Designing a minibinder against the exonuclease RecJ

The target is the bacterial single-stranded-DNA-specific exonuclease RecJ, possibly just one domain of it.

Target sequence: MTLQMLHKEYRVDKTRIGFIKFIFEAYEGIAVVTTLDARTGHVRFAIAPDQVEEAFQIIADLKKDVEFHAL

Starting binder sequence: HHEPLRTVVEVPGGRLYIYRIPMPGHVLNQREHEELRRKIREEFGDIVEVSLDEKNRVVVVVTVLSDDFNVRFAALKRVLDVVFAVLEEIEARR

A model of the two together, with the target as the first chain:
């Protein structure tokens, strides 16, 4: 039995990291966004295993305002 | 059923950006909802609507008339900072 978060990493426009974090903080319980390197826009999503579909739907919505490059 | 985070509507004067932000960690009863809605309306007027979904979870809708992303983000942050502060007050009284 394991409670493993799914990790996904992206490069984003560094000026948009705050917005991304803000949105996921409002959705509580879906994912935690960690800035791995602010200068390059490197972020990691730790996604709750039962919320993967919801997290990717939110990311898809965010792509309307923010460019994401999968790493 | 996923409701979109952002909807854009063409209007006279530009594009109206409508942000729908569910806050599923916050379930309110009727009195708590009325208090939150009143306080948010006092601060922001009719550009912010606070509602409950079918499971009585808070949903905040923010309307911004600006093509400038920084203006839109600043508005969302202002609104949600106040919403979270009021929710903290309400929930502390339980």
């Amino acid at each position: 039995m394991t409670l493993q978060m799914l990790h996904k990493e992206y490069r984003v426009d560094k000026t948009r990291i705050g917005f991304i974090k803000f949105i996921f903080e409002a959705y509580e319980g879906i994912a935690v966004v960690t800035t791995l390197d602010a200068r390059t826009g490197h972020v990691r999503f730790a996604i709750a295993p039962d919320q993967v579909e919801e997290a990717f739907q939110i990311i898809a919505d965010l792509k309307k305002d923010v460019e994401f490059h999968a790493l | 059923h996923h409701e979109p985070l952002r909807t854009v509507v063409e209007v006279p004067g530009g594009r109206l950006y409508i942000y729908r932000i569910p806050m599923p960690g916050h379930v309110l009863n009727q009195r708590e909802h009325e208090e939150l809605r009143r306080k948010i309306r006092e601060e922001f007027g009719d550009i912010v609507e606070v509602s409950l979904d079918e499971k009585n979870r808070v949903v905040v809708v923010v309307t911004v008339l600006s093509d400038d992303f920084n203006v839109r983000f600043a508005a969302l942050k202002r609104v949600l900072d106040v919403v979270f502060a009021v929710l903290e007050e309400i929930e502390a009284r339980r």

All structures and effects described here come from computation, and none has been measured by experiment.

The first design carries H2F in a binder loop and is predicted to bind worse than the start. H2 hydrogen-bonds to target Q57 and D61, which a phenylalanine side chain cannot do. That loss may matter, but the mutant has no reliable modelled placement to confirm it.

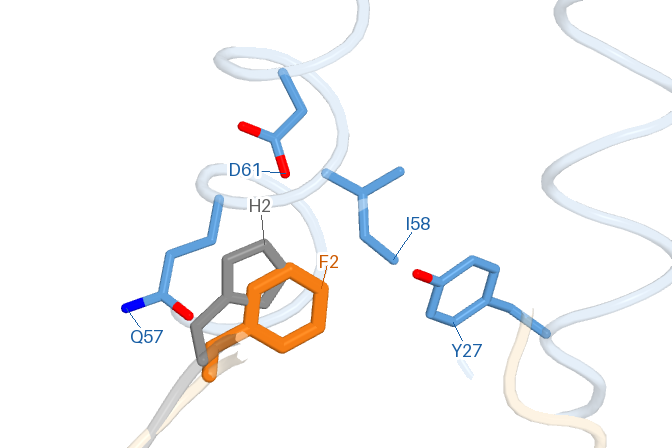
H2F near target Y27, Q57, I58 and D61, with the old side chain in gray, the new one in orange and target residues in blue. These views use one predicted model apiece and draw its polar contacts as dashes; the text goes by what most predictions agree on, which may be fewer bonds.

F73Q and F84D, both in binder helix 2, are together predicted to impair binding severely. F73 lies against target G18, F19 and F22, and F84 against A26. The new contacts are uncertain, but polar groups probably suit this nonpolar surface poorly.

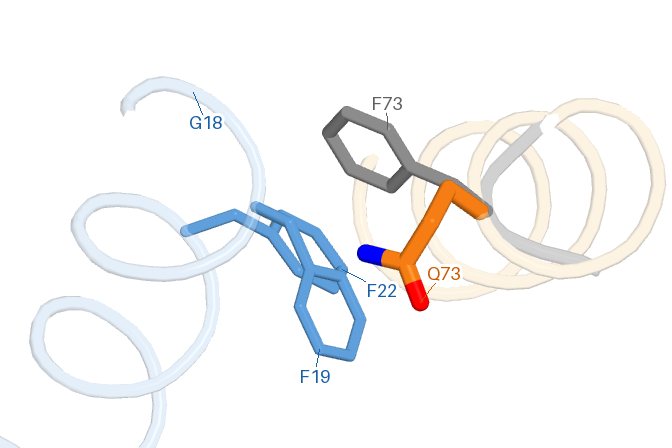
F73Q laid onto the earlier design's pose, with target G18, F19 and F22.

R6N, in binder strand 1, leaves predicted affinity about unchanged. The arginine's salt bridge to target D65 gives way to hydrogen bonds with K64, D65 and the backbone of D61, which seem to compensate. The start remains the running best.

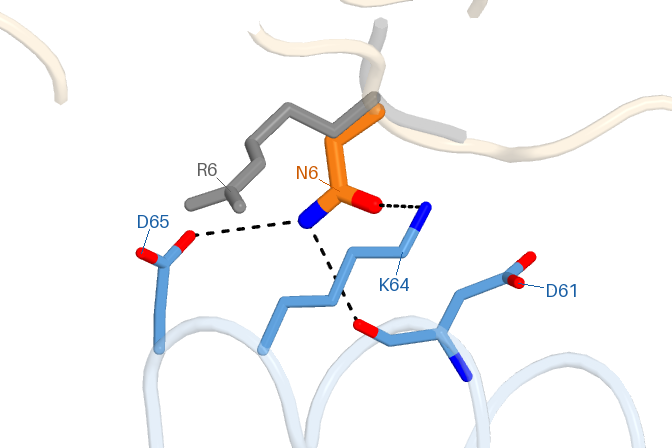
R6N with target D61, K64 and D65.

With F69E and F73M in helix 2, the binder is predicted to bind more weakly. F69 rests on target R16, F19 and D65, so the pair removes two rings that touch F19. Lost aromatic packing is a plausible cause, though the variant's position is unresolved and the mutations cannot be separated.

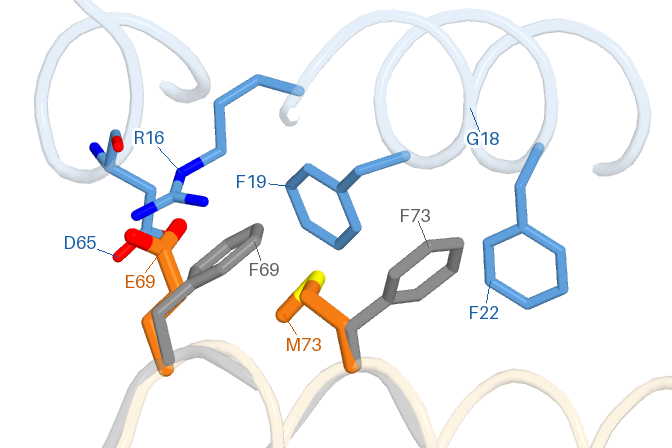
F69E and F73M laid onto the earlier design's pose, with target R16, G18, F19, F22 and D65.

Predicted affinity is lower for M23D, in a binder loop, combined with F69L. M23 only grazes target A26, while F69 has several partners. Either the new charge or the smaller side chain at 69 could be responsible, and the model gives no dependable arrangement to examine.

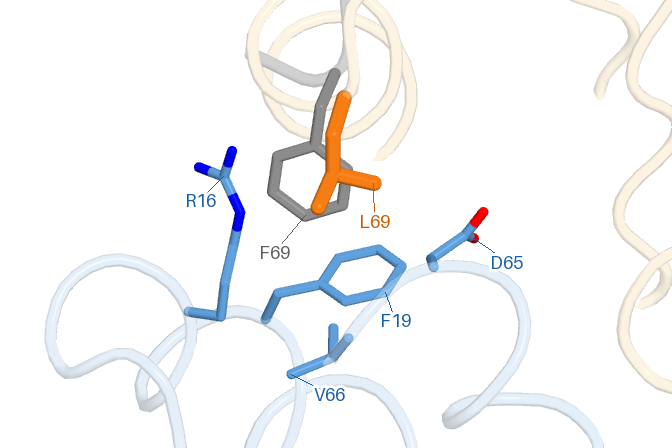
F69L with target R16, F19, D65 and V66.

The binder mutations E3A and R6A are predicted to make binding much worse. E3, in a loop, hardly reaches target D61, whereas R6 pairs with D65. Alanine offers neither that salt bridge nor the side-chain hydrogen bonds of asparagine. This makes position 6 a suspect, although two residues change and the resulting complex is uncertain.

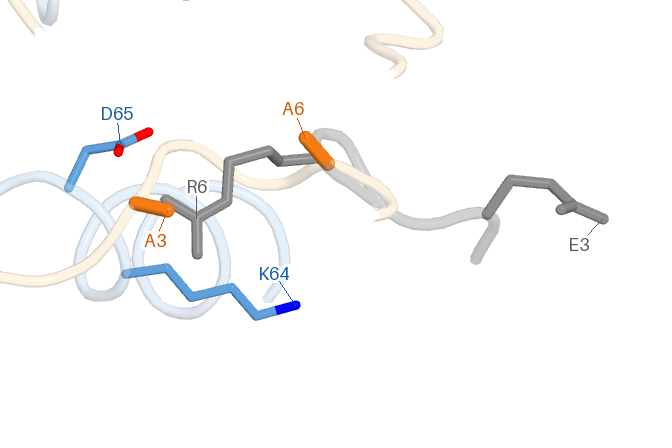
E3A and R6A laid onto the earlier design's pose, with target K64 and D65.

P22T in binder strand 2, together with H26R in strand 3, is predicted to improve binding greatly. H26 only brushes target E28, but the longer, positively charged R26 forms a salt bridge with it. T22 has less contact with target Y27 than the proline did, yet binder I21 now packs against Y27 and binder R20 makes a backbone hydrogen bond to it. The gain may come from the charge pair, the resettled strand or both. This design becomes the running best.

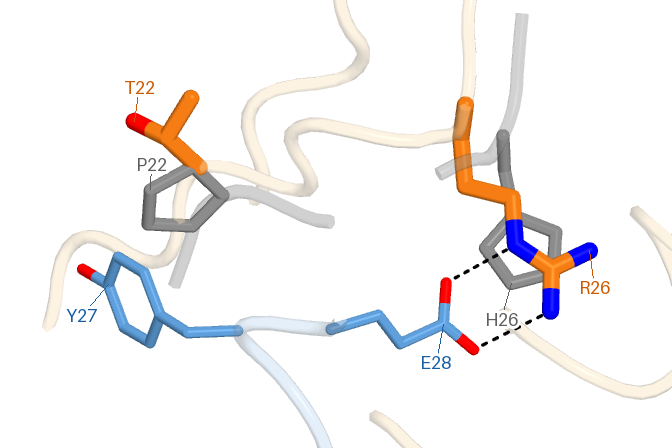
P22T and H26R with target Y27 and E28.

On this new background, F84L in helix 2 is predicted to bind worse. The ring's contact with target A26 disappears, and leucine only skims E28. Binder L76 gains contact with target F22, but this apparently does not make up for the shorter reach.

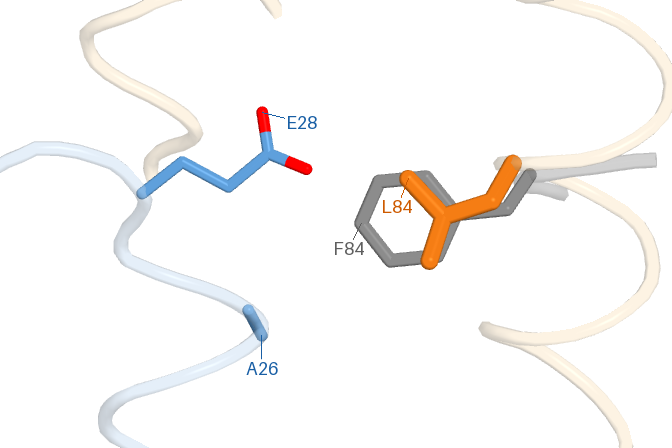
F84L with target A26 and E28.

P24D, in a binder loop, and F69L are jointly predicted to impair binding. P24 sits against target Y27 and I30, whereas aspartate makes only glancing contact with Y27 and E28, whose charge may repel it. L69 touches target R16 and D65 but loses F19. Binder N70 gains a hydrogen bond to R16, yet packing is lost at both mutated sites, and either loss could matter.

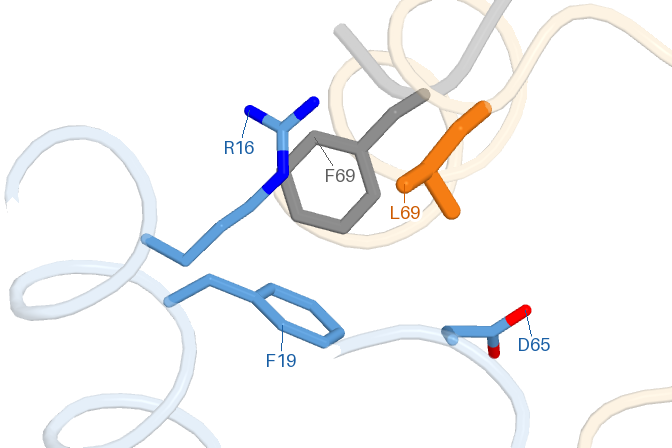
F69L with target R16, F19 and D65.

The design with P24R and G25R in that loop is predicted to bind more tightly. R24 keeps the proline's contacts with target Y27 and I30, adds E28 and hydrogen-bonds to Q51. It also makes a backbone-to-backbone hydrogen bond with Y27, perhaps because it has the amide hydrogen that proline lacks. R25 leans on target E28, where glycine had no lasting contact. Binder R26 now packs on E28 too, and I21 on target A26. Both mutations are carried into the running best.

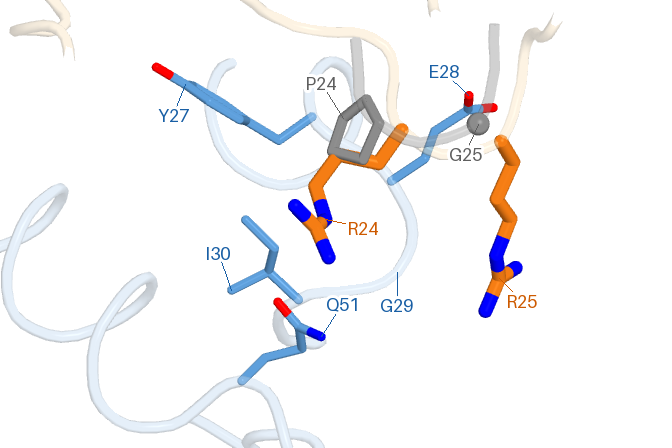
P24R and G25R with target Y27, E28, G29, I30 and Q51.

E3R makes little difference to predicted affinity and is not kept. Neither side chain at this binder position holds a steady target contact, which probably explains why reversing the charge is tolerated. Binder R26 loses its packing against target E28 without evident cost.

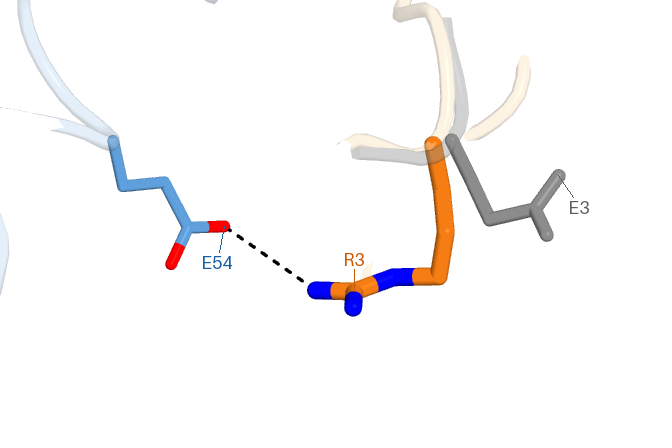
E3R with target E54.

With R24A, the binder is predicted to bind more weakly. Alanine retains the backbone hydrogen bond to target Y27 but loses the packing on Y27, E28 and I30 and the hydrogen bond to Q51. Binder R25 picks up target G29. Because the backbone bond survives, this design suggests that the arginine side chain contributes in its own right.

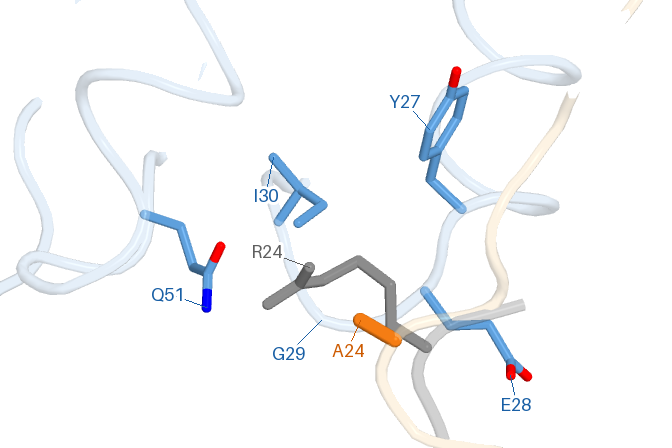
R24A with target Y27, E28, G29, I30 and Q51.

L80F, in helix 2, is predicted to bind better. Leucine touches only target F22, while the larger ring spans F22 and A26, and binder L76 also comes to rest on F22. Binder K77 loses F22, F84 loses A26, and R24 loses E28. The ring seems to cover this nonpolar patch well enough to outweigh those losses, and the design is the new running best.

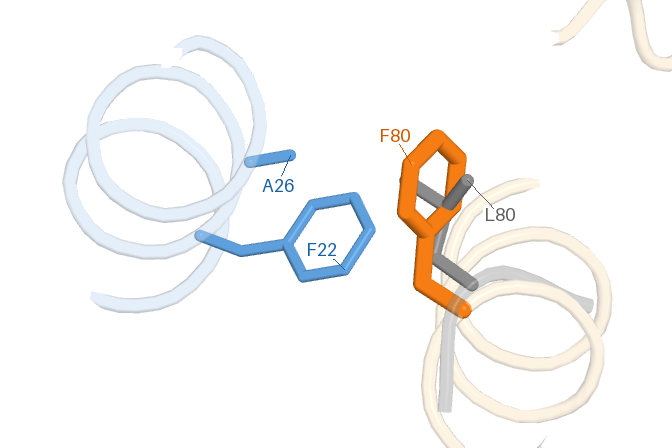
L80F with target F22 and A26.

Predicted affinity is lower with L5H, in a binder loop. Leucine nestles against target I23, D61 and L62. Histidine keeps I23, D61 and the backbone hydrogen bond to D61, but loses L62. Although binder R6 gains target K64 and R24 regains E28, the flat, polar ring probably fits this largely hydrophobic site less well.

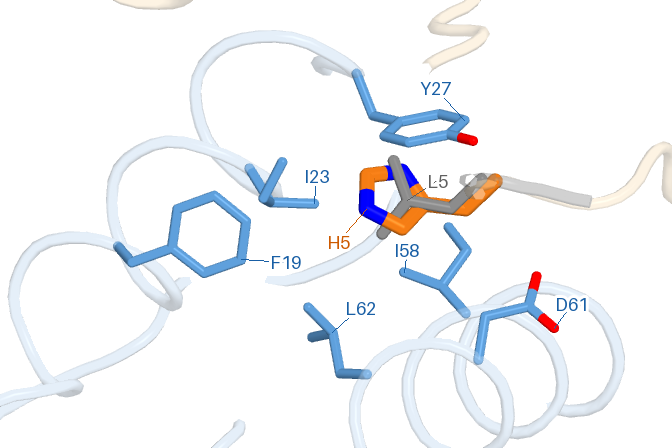
L5H with target F19, I23, Y27, I58, D61 and L62.

H2F, now made on the running best, is predicted to bind about equally well and is not kept. The histidine's hydrogen bond to target D61 is exchanged for wider packing on Y27, E54, Q57 and I58. Binder R6 and K77 also gain contacts, with target K64 and F22 respectively. The same mutation was predicted to weaken the starting design, so its effect appears to depend on the rest of the interface.

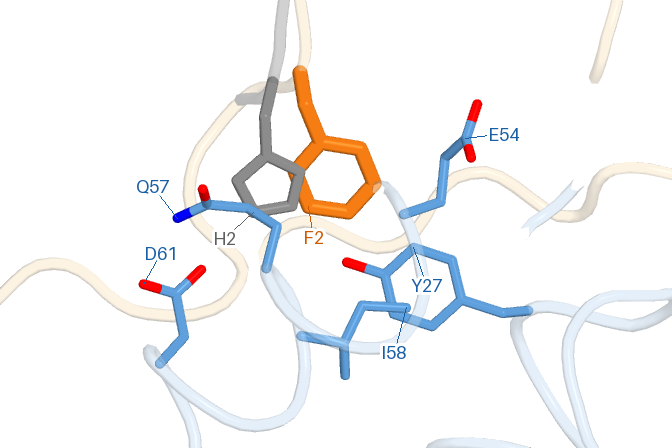
H2F with target Y27, E54, Q57, I58 and D61.

N70D and R78A, both in helix 2, leave predicted binding essentially the same and are not kept. Neither original residue has a stable target contact. D70 only just reaches target R16 and A78 stays out of contact, so both positions appear peripheral.

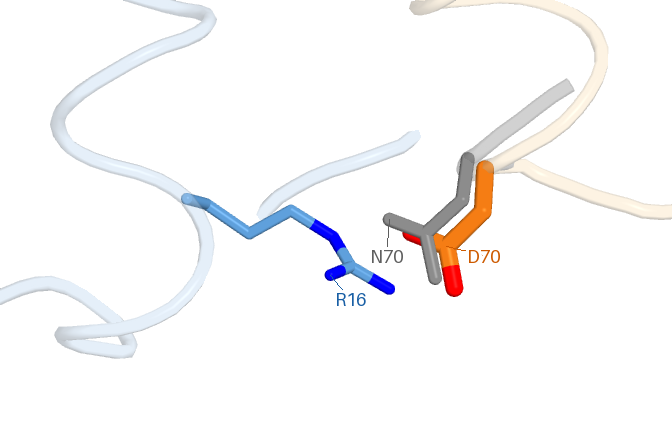
N70D with target R16.

The best design overall carries P22T, P24R, G25R, H26R and L80F. It is predicted to bind far better than the start, with a confidently modelled interface.

Final binder sequence: HHEPLRTVVEVPGGRLYIYRITMRRRVLNQREHEELRRKIREEFGDIVEVSLDEKNRVVVVVTVLSDDFNVRFAALKRVFDVVFAVLEEIEARR

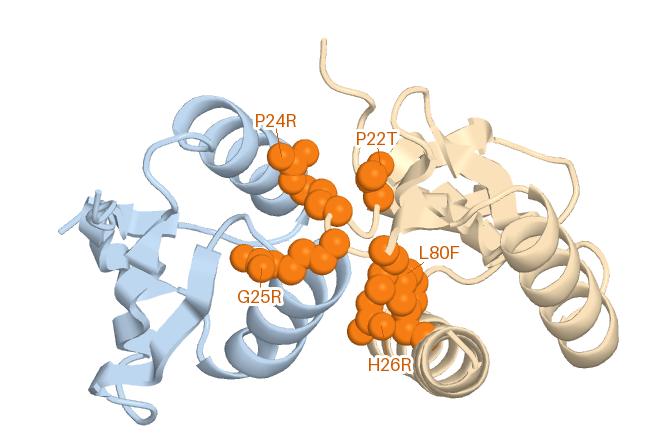
The whole final complex, with the target in pale blue, the binder in pale orange and the side chains that differ from the start as orange spheres.

The predictions favor large hydrophobic side chains along binder helix 2, with F69, F73, L76 and F80 covering target F19, F22 and A26. Every design that replaces the phenylalanine at 69, 73 or 84 with a smaller or polar residue is predicted to bind worse, although only F84L was tested alone, and before F80 took over the contact with A26.

Around the target's Y27 and E28, the predictions favor arginines at binder positions 24 to 26, supported by I21 packing and backbone hydrogen bonds from positions 20 and 24. The evidence is most direct for R24, since R25, R26 and T22 all arrived in paired mutations. Alanine at 24 is best avoided, and probably aspartate too.

Near target L62 and D65, the predictions favor leucine over histidine at binder position 5, and at position 6 a side chain that can bond to D65, such as arginine or asparagine. Position 2 accepts histidine or, in the improved binder, phenylalanine, while positions 3, 70 and 78 appear to contribute little.